# Reshaping a helical minibinder against a bacterial acyltransferase

The surface we are looking at today is a largely hydrophobic stretch of helices near the N-terminus of a predicted bacterial acyltransferase from the LPLAT superfamily. Across it lay a minibinder of 66 residues, folded into three helices. Every structure and binding outcome here came from computational prediction, and none was measured in an assay.

Here is the target: MTDWSSQGERGSRFAVRLILWIALHLGRAPARLLLYPITLYFLIKAGPQRRASRRFLTQVLGRPARLADIARHLHSFAATILDRVFLLAGRRELLDIRLHHPERVTDRVAAGQGFLLLGSHLGSFEILRALAIEEARLPLKILMYPTHNRIITELLHALNPAFADSVISLASPQPLLAVQENLQAGRIVGLLGDRYMPGEPTVICDFLGRRAAFPTGPLSLAAVTGVPVILPFGIYRGGNRYDVYFEILAERIELDRARRKASLQEWIQRYADCLAHYSREAPENWFNFYDFWEDADDERGTSQRAR

And here is the starting binder: LVKLVIYIQIYILIKIFKRYIKKNVKDPEEKKKLTKEFKELMKEFLEIANSDEGEEFLEAYFGVDN

Predicted complex (target, then binder):
């Protein structure tokens, strides 16, 4: 008898089992050798991701992206996915993770000061999450939609139950209240500021020399809660090395009530500027594999057509 | 292309495992246990390569949350 749901997830489950078995018995280096055939596969078959990579790399490098640039970009993404499995399996010792100014986080935790950790898809936010929960035992909650791949999420939670306990669902009845309660308890609330669901409010920011849409929700939340905002960057450097940075965006987001949206846009522009700085420094860490500028271009076209 | 990529991966893994076992594992019972586990893994890997699940396996490296 065939269980089609079990069959439909078999490849993903085996991928995790294989990686864990290899890591346990053979080590990380053999697991990484598997990434080269995978990178070749995606260069050939993943047209949308390849085109998004080429678009981004051309923009950030200021020259046409070459195939080698795109290959390194895809390879870096696959490597961070692999390393997330190692981290969730408690194999942090396989990675060389270097923290830059971690006191910007740990001093606030020691003082019982809740704050927002506003991340992005530049580098690995999952490295930061794993470090906070496994190594430093920091009181981190992640505000997210329940739209993740269910099988991978189940495997991640089974490997590390603390990850399941660390979620505040945006689909819950009162997510803002949950965020405020956790911040008041001195916890860290993490969220991402470079993606949004269809229909979410956005503003237009300058990003890498082009206009891009950014969600207003994260810094609106910061303004309402009145807590500090810190920007983490978990940058993959190749091999087994990660550099983790913490940038203080603000001790408090204060909005001019007479011009609230414009004031908010100015703060989001500062987030975008910081994101652009690290994107130029480590462009192979840009893990948004879609046209990041499309919605800003569409708004301009829609406005012109309406006239 | 899926089959080819996975067959290359299986070949790489077999070469690495044979070298690892020869160099690092001296206990005959541990050697037997690890070889059995590895053979079962490679058998399942080959089954995945020959099924609709092979593409899902490769895309797990891009389909995991980020």
């Amino acid at each position: 008898m065939t269980d089609w749901s079990s069959q439909g997830e078999r490849g993903s489950r085996f991928a995790v089992r294989l990686i864990l078995w290899i890591a346990l018995h053979l080590g990380r280096a053999p697991a990484r050798l598997l990434l080269y055939p995978i990178t070749l596969y995606f260069l050939i078959k993943a047209g949308p991701q390849r085109r998004a990579s080429r678009r981004f790399l051309t923009q950030v490098l200021g020259r046409p992206a070459r195939l080698a640039d795109i290959a390194r970009h895809l390879h870096s993404f696959a490597a961070t996915i692999l390393d997330r499995v190692f981290l969730l399996a408690g194999r942090r010792e396989l990675l060389d993770i270097r923290l830059h100014h971690p006191e910007r986080v740990t001093d606030r935790v020691a003082a019982g000061q809740g704050f927002l950790l506003l991340g992005s898809h530049l580098g690995s936010f999952e490295i930061l999450r794993a470090l906070a929960i496994e190594e430093a035992r920091l009181p981190l909650k992640i505000l997210m939609y329940p739209t993740h791949n269910r099988i991978i999420t189940e495997l991640l939670h089974a490997l590390n139950p603390a990850f399941a306990d660390s979620v505040i669902s945006l689909a819950s009845p009162q997510p803002l209240l949950a965020v405020q309660e956790n911040l008041q308890a001195g916890r860290i609330v993490g969220l991402l500021g470079d993606r949004y669901m269809p229909g979410e409010p956005t503003v237009i920011c300058d990003f890498l020399g082009r206009r891009a849409a950014f969600p207003t929700g994260p810094l609106s939340l910061a303004a309402v809660t009145g807590v500090p905002v810190i920007l983490p960057f978990g940058i993959y450097r190749g091999g087994n090395r990660y550099d983790v940075y913490f940038e203080i965006l603000a001790e408090r987001i204060e909005l001019d009530r007479a011009r609230r949206k414009a004031s908010l846009q100015e703060w989001i522009q500062r987030y975008a500027d910081c994101l652009a700085h690290y994107s130029r420094e480590a462009p192979e860490n840009w893990f948004n594999f879609y046209d990041f500028w499309e919605d800003a271009d569409d708004e301009r076209g829609t406005s012109q057509r309406a006239r | 292309l899926v089959k080819l990529v996975i067959y290359i991966q299986i070949y790489i893994l077999i070469k690495i495992f044979k070298r690892y076992i020869k160099k690092n594992v001296k206990d005959p019972e541990e050697k037997k246990k690890l070889t059995k586990e590895f053979k079962e893994l490679m058998k399942e890997f080959l089954e995945i390569a020959n099924s609709d699940e092979g593409e899902e396996f490769l895309e797990a490296y891009f389909g995991v949350d980020n």

Binder helix 1 ran past the target's Y41, P37 and L34. Helix 2 covered target W21 and F14 and paired its glutamates with R10 and R17, while helix 3 stretched from target G11 to F42. A script chose the changes, all of them in the binder. Each trial was built on, and compared with, the best design so far, which I will call the reference.

## Trial 1: L41M/E44K/E53Y/F57H

With L41M/E44K/E53Y/F57H, the binder was predicted to hold the target far less firmly. No reliable placement emerged, so I have no new contacts to show you. Binder E44 had formed salt bridges with target R10 and R17, and lysine would plausibly repel both. But the other changes also replaced residues touching target R10, F14 or W21, so the blame stayed shared.

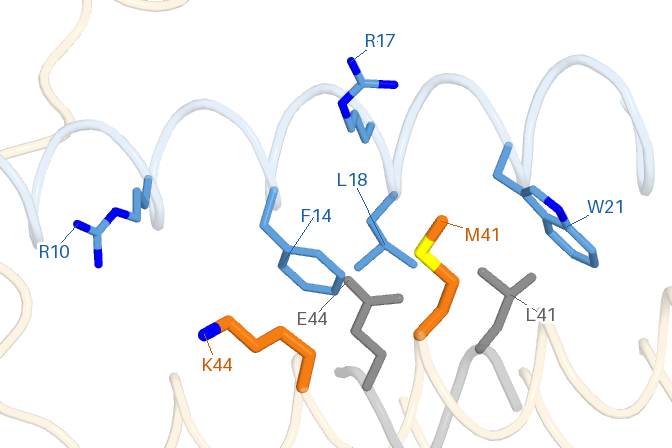
L41M and E44K near target R10, F14, R17 and W21, with old side chains in gray, new ones in orange and target residues in blue. In every panel, a dashed line is a polar contact in that particular model; the text goes by what most predictions agree on, which may be fewer bonds.

## Trial 2: L1I/F38L/E53Q/E56D

Under L1I/F38L/E53Q/E56D, predicted binding was worse. The binder moved, and position 1 let go of target Y41, I44 and K45. Binder L38 and Q53 kept their partners, target W21 and R10. In helix 3, E56 had hydrogen-bonded to target G11 and S12; D56 kept only a backbone bond to S12, perhaps for want of reach.

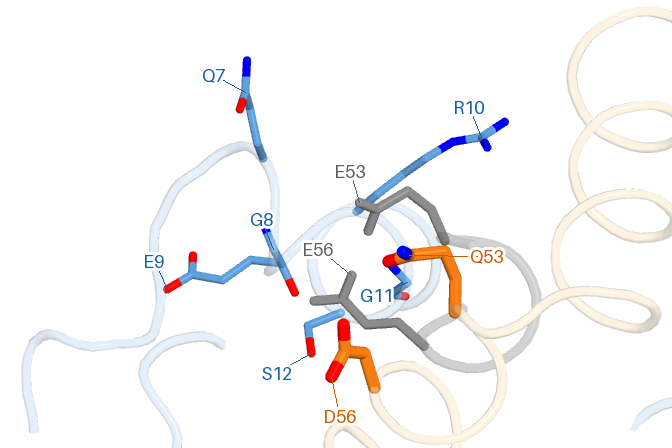
E56D and E53Q beside target Q7 through S12.

## Trial 3: L13F/I16A

For L13F/I16A, computed binding was far lower. In helix 1, phenylalanine at 13 kept target I22 and L34 but traded L18 for P30, and alanine at 16 touched target L26 and P30. Binder L1 also lost target Y41 and I44. Swapping bulk between neighboring turns may have spoiled how the helix lay.

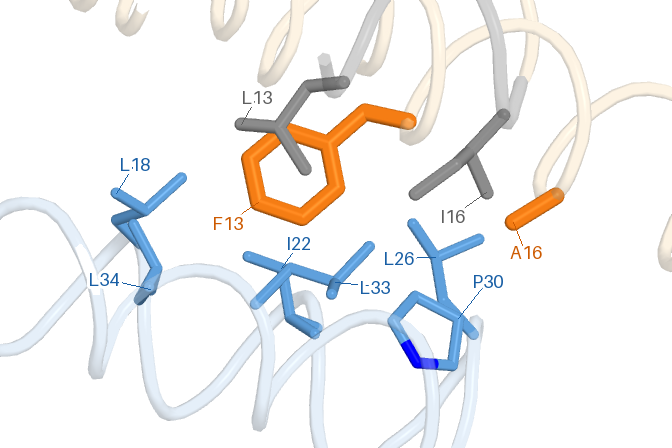
L13F and I16A among target L18, I22, L26, P30 and L34.

## Trial 4: V2F/E53A

The short version for V2F/E53A: likely worse binding. Binder F2 still met target Y41, but A53, in helix 3, gave up target R10 and only grazed Q7 and G11. Removing an acid beside an arginine could have been costly, although binder Q9 also lost its hydrogen bond to the target L34 backbone.

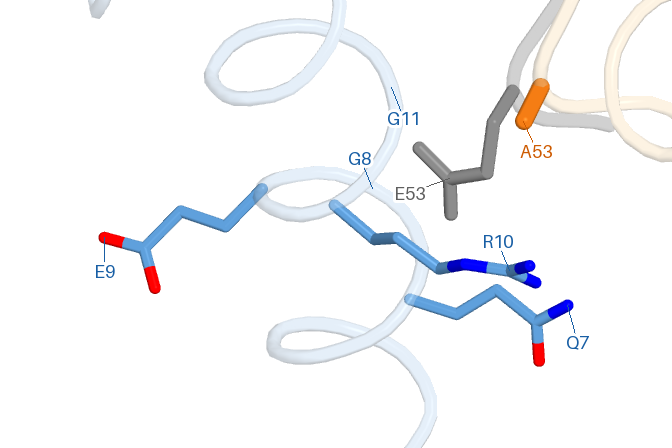
E53A with target Q7 through G11.

## Trial 5: L34M/E53Y/F57W/N66Y

Where L34M/E53Y/F57W/N66Y was made, predicted affinity slipped. Binder M34 still touched target H25, Y53 lay against Q7 and R10, and position 66 stayed peripheral. Tryptophan at 57 kept target A15 and L18 but lost G11 and F14, and neighboring binder E56 lost its bond to target S12. The larger ring may have fitted poorly there.

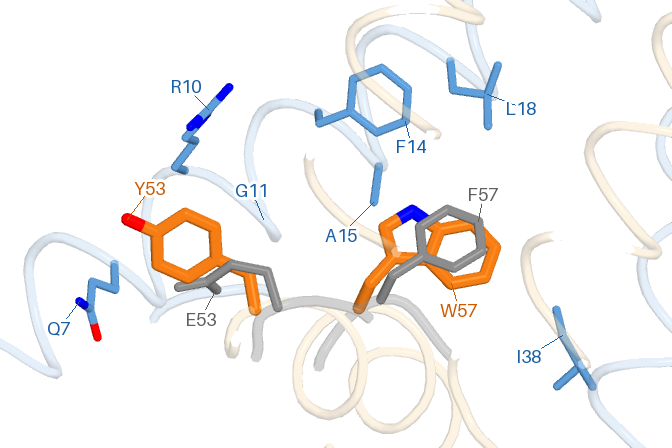
F57W and E53Y near target Q7, R10, G11, F14, A15 and L18.

## Trial 6: V2W/V5Y

With V2W/V5Y, the modelled binder held the target much less firmly. Both valines had rested against target Y41, with V5 also on P37. Afterward the binder sat differently, its W2 on target I44 and its Y5 just brushing L40. My reading is that the start of helix 1 lacked room for both rings.

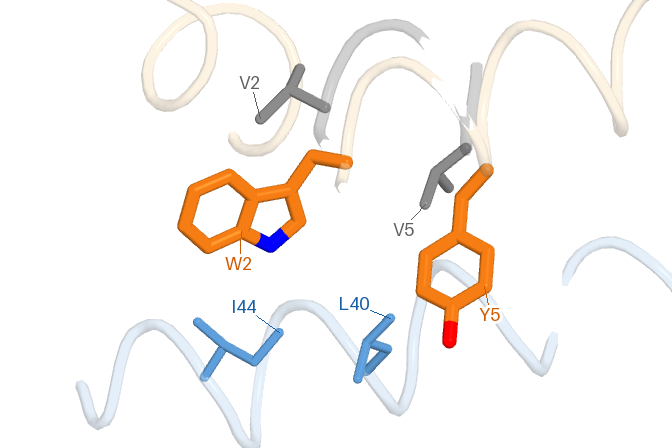
V5Y and V2W near target L40 and I44, with the old binder superimposed on the new pose.

## Trial 7: F57Q/F62V

Under F57Q/F62V, binding was predicted to be far worse. Binder F57 had covered target G11, F14, A15 and L18, whereas glutamine found no lasting partner. Valine at 62 kept target F42 but lost L74 and F77, and the binder shifted. Helix 3 had probably surrendered too much hydrophobic surface.

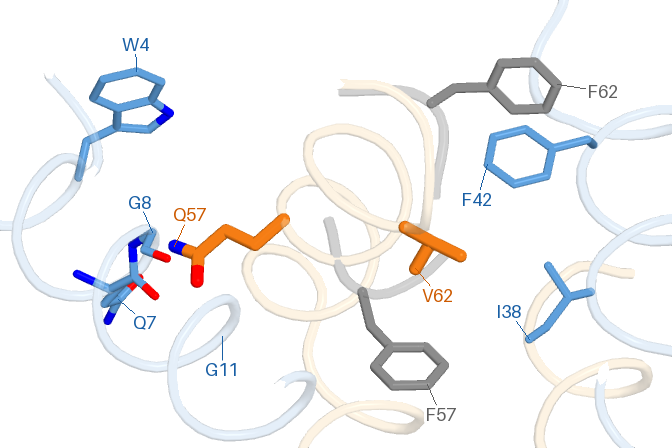
F62V and F57Q with target G11, I38 and F42, the old binder superimposed on the new pose.

## Trial 8: E37Q/F38L

For E37Q/F38L, predicted binding was much lower. Both helix 2 positions still touched target W21, and Q37 even kept the hydrogen bond. Yet the binder moved, and its L1 and V2 lost target Y41. The local contacts did not explain this result.

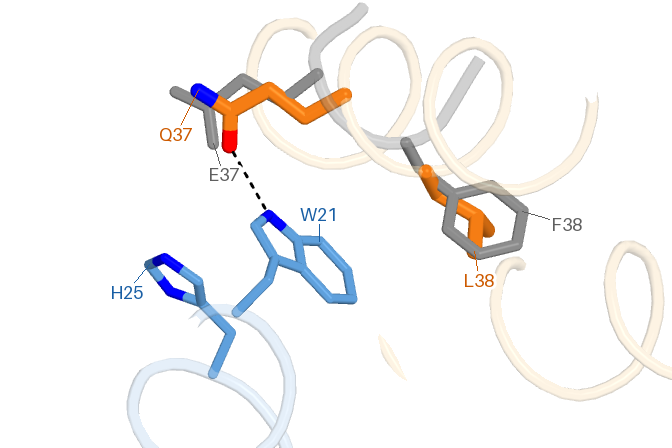
E37Q and F38L beside target W21 and H25, with the old binder superimposed on the new pose.

## Trial 9: F57Y/V64F

The short version for F57Y/V64F: likely better binding. Tyrosine at 57 retained the phenylalanine's partners. Position 64, in the binder's tail, had made no lasting contact as valine, but as phenylalanine it reached target F42, Q49, L74, F77 and F289. Burying a ring in that aromatic-rich pocket was the likelier source of the gain, though neither change was tried alone. Both went into the new reference.

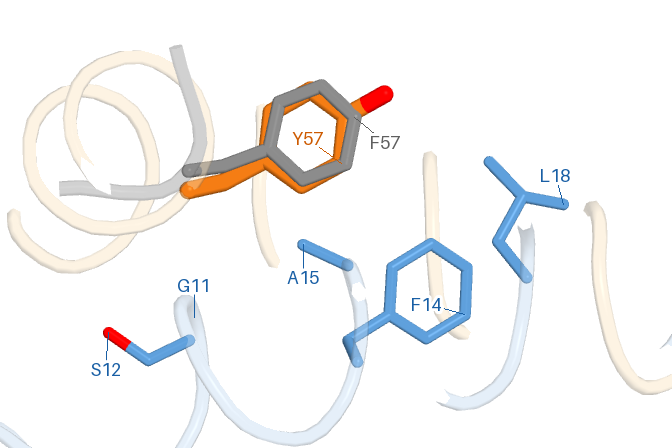
F57Y against target G11, S12, F14, A15 and L18.

## Trial 10: L13T/F64I

Where L13T/F64I was made, computed affinity fell sharply. The binder changed position, and threonine at 13 left target L18, I22 and L34 for L33 and P37. Isoleucine at 64 kept only F77 of its old target partners, turning to I81 and I152. These smaller, beta-branched side chains may have underfilled both hydrophobic sites.

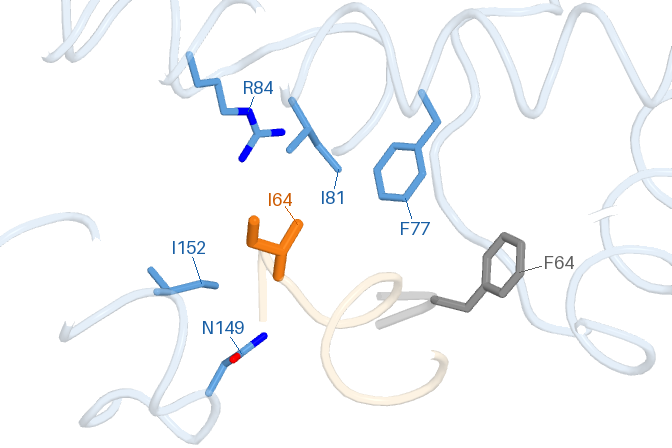
F64I near target F77, I81 and I152, with the old binder superimposed on the new pose.

## Trial 11: E47M/L58I

With E47M/L58I, the binder was expected to hold the target far less firmly. Methionine at 47, in helix 2, lost the salt bridge to target R10 and found no replacement. Isoleucine at 58 kept target Y41 and added I38, but the binder shifted. The lost charge pair and the new branching in helix 3 were both plausible causes.

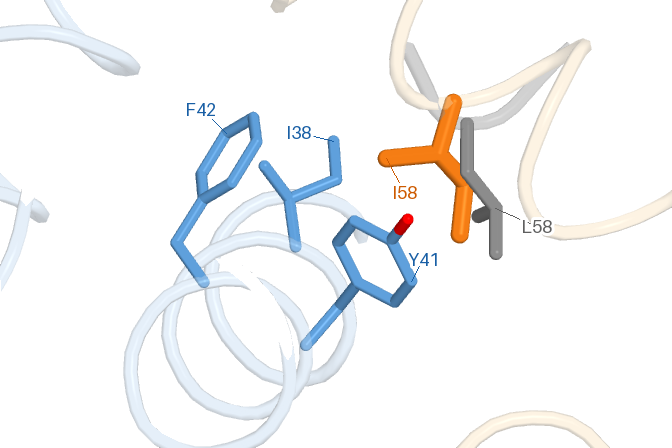
L58I among target I38, Y41 and F42.

## Trial 12: Y57F/L58T

Under Y57F/L58T, modelled binding was much worse. The binder slid, carrying position 57 from target G11, F14 and L18 toward Y41 and F42, and position 58 from Y41 to F42 and A46. Phenylalanine at 57 had sat comfortably in the starting design, so I would suspect the small, polar threonine first.

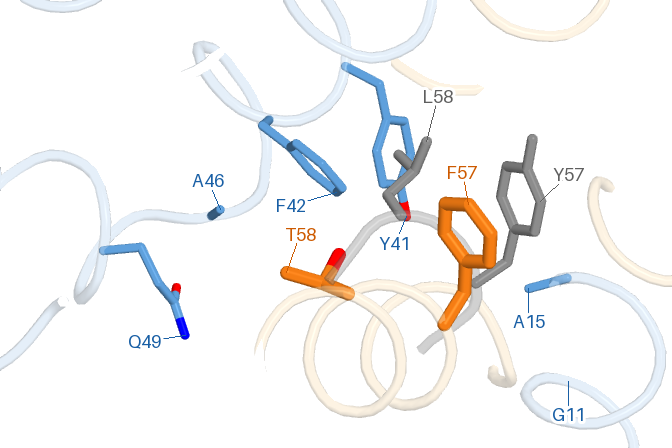
Y57F and L58T near target A15, Y41, F42 and A46, with the old binder superimposed on the new pose.

## Trial 13: I16R/F62L

For I16R/F62L, predicted binding was far lower, and no trustworthy arrangement was found. Binder I16 had touched target P30 and L33, a greasy spot for a charged arginine. Binder F62 had nestled among target I38, F42, L74, F77 and A78, where leucine may have fitted poorly. Either could have been responsible.

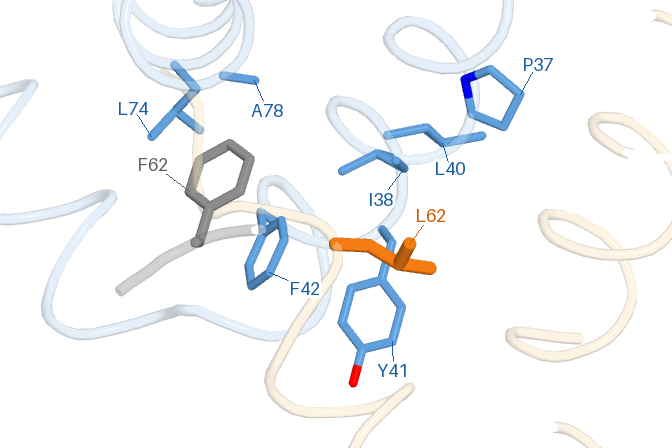
F62L near target I38, F42, L74 and A78, with the variant superimposed on the earlier design's pose.

## Trial 14: E59M/F62M

The short version for E59M/F62M: binding likely improved. Binder E59 had only skimmed target Y41 and F42, whereas methionine settled against F42, a more natural partner for a nonpolar chain. Methionine at 62 lost target F77 but kept I38, F42, L74 and A78, perhaps helped by its flexibility. Binder E55 also gained a hydrogen bond to target Y41. The pair was carried forward.

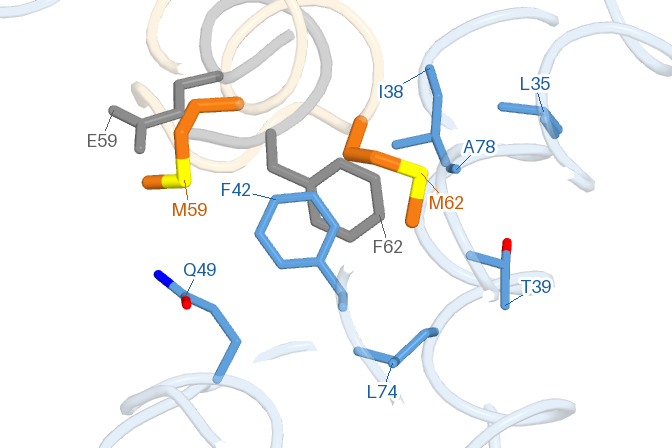
F62M and E59M among target I38, F42, L74 and A78.

## Trial 15: I16W/E37Y/E47D/F64H

Where I16W/E37Y/E47D/F64H was made, predicted affinity dropped steeply, with no dependable binding position. The changes put bulk beside target P30, replaced the hydrogen-bond partner of W21, shortened the acid facing R10 and offered a polar ring to the F42 and F77 pocket. I could not separate their effects.

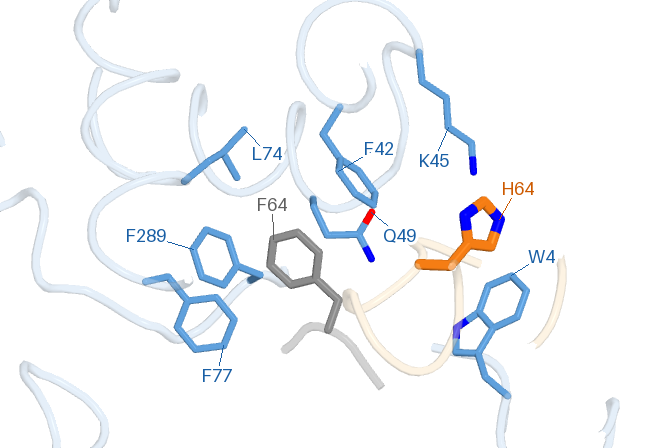
F64H near target F42, Q49, F77 and F289, with the variant superimposed on the earlier design's pose.

## Trial 16: V5T/E53D/A60F/Y61M

With V5T/E53D/A60F/Y61M, the binder was predicted to hold the target more firmly. Binder T5 stayed on target P37 and Y41, and D53 preserved a salt bridge with R10. Alanine at 60 had touched only target S12; phenylalanine added A15, V16 and I152. Methionine at 61 kept target I19 and I38 and gained A15, but gave up L34, L35, L82 and a hydrogen bond to the A31 backbone. The new ring's hydrophobic coverage may have outweighed those losses. All four changes entered the reference together.

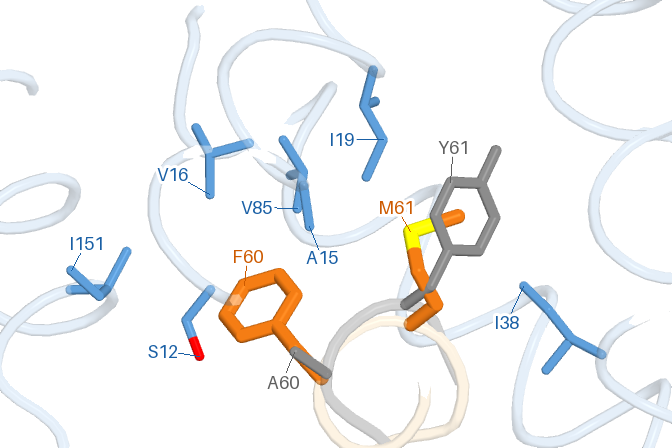
Y61M and A60F against target S12, A15, V16, I19 and I38.

## Trial 17: F60M/F64Y

Under F60M/F64Y, computed binding was worse, and the reference stood. Methionine at 60 lost target V16. Tyrosine at 64 kept target F42 and Q49 but lost A46, F77 and F289, and binder M62 lost F77 too. The added hydroxyl may have kept the ring from seating in that mostly nonpolar pocket.

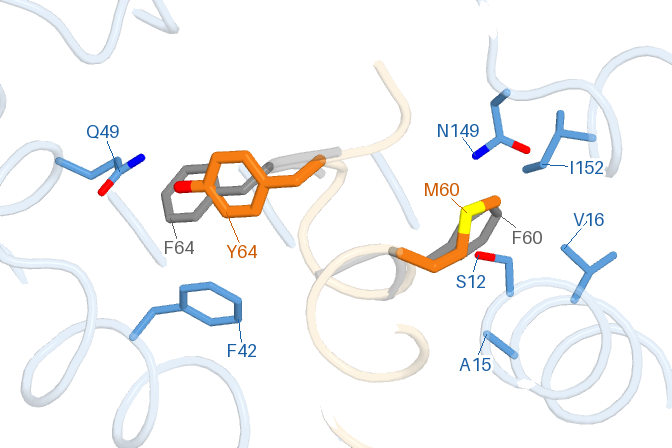
F60M and F64Y with target S12, A15, V16, F42, Q49 and I152.

## What this target wants from a binder

The best design came from trial 16, carried V5T/E53D/F57Y/E59M/A60F/Y61M/F62M/V64F, and was predicted to bind far better than the start, with a confidently modelled interface.

Its sequence was: LVKLTIYIQIYILIKIFKRYIKKNVKDPEEKKKLTKEFKELMKEFLEIANSDDGEEYLMFMMGFDN

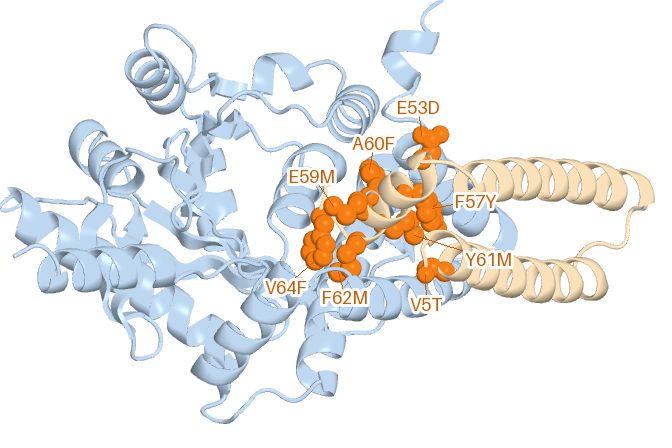
The whole final complex, with the target in pale blue, the binder in pale orange and side chains differing from the start as orange spheres.

So what should you take home? Changes always came in groups, so these preferences are inferences. The predictions favored broad hydrophobic coverage from binder helix 3 and the tail: phenylalanine at 64 among target F42, F77 and F289, phenylalanine at 60 against V16 and I152, and tyrosine or phenylalanine at 57 over G11, F14, A15 and L18. Around those rings they favored leucine at 58 and methionines at 59, 61 and 62, facing target I38, Y41 and F42.

At the charged edge, they favored acids at binder 44, 47 and 53 opposite target R17 and R10, with E56 bonding to G11 and S12. Binder E37 and F38 stayed on target W21, and L41 on F14 and W21. Along helix 1, the preference was for small residues at 2 and 5, Q9 bonded to the target L34 backbone, and aliphatic L13 and I16.

The predictions argued against large rings at the start of helix 1, positive charge facing the arginines, and small or polar replacements at binder 13, 57, 58 and 62. At 64, even a close relative of phenylalanine appeared only in a design predicted to bind less well.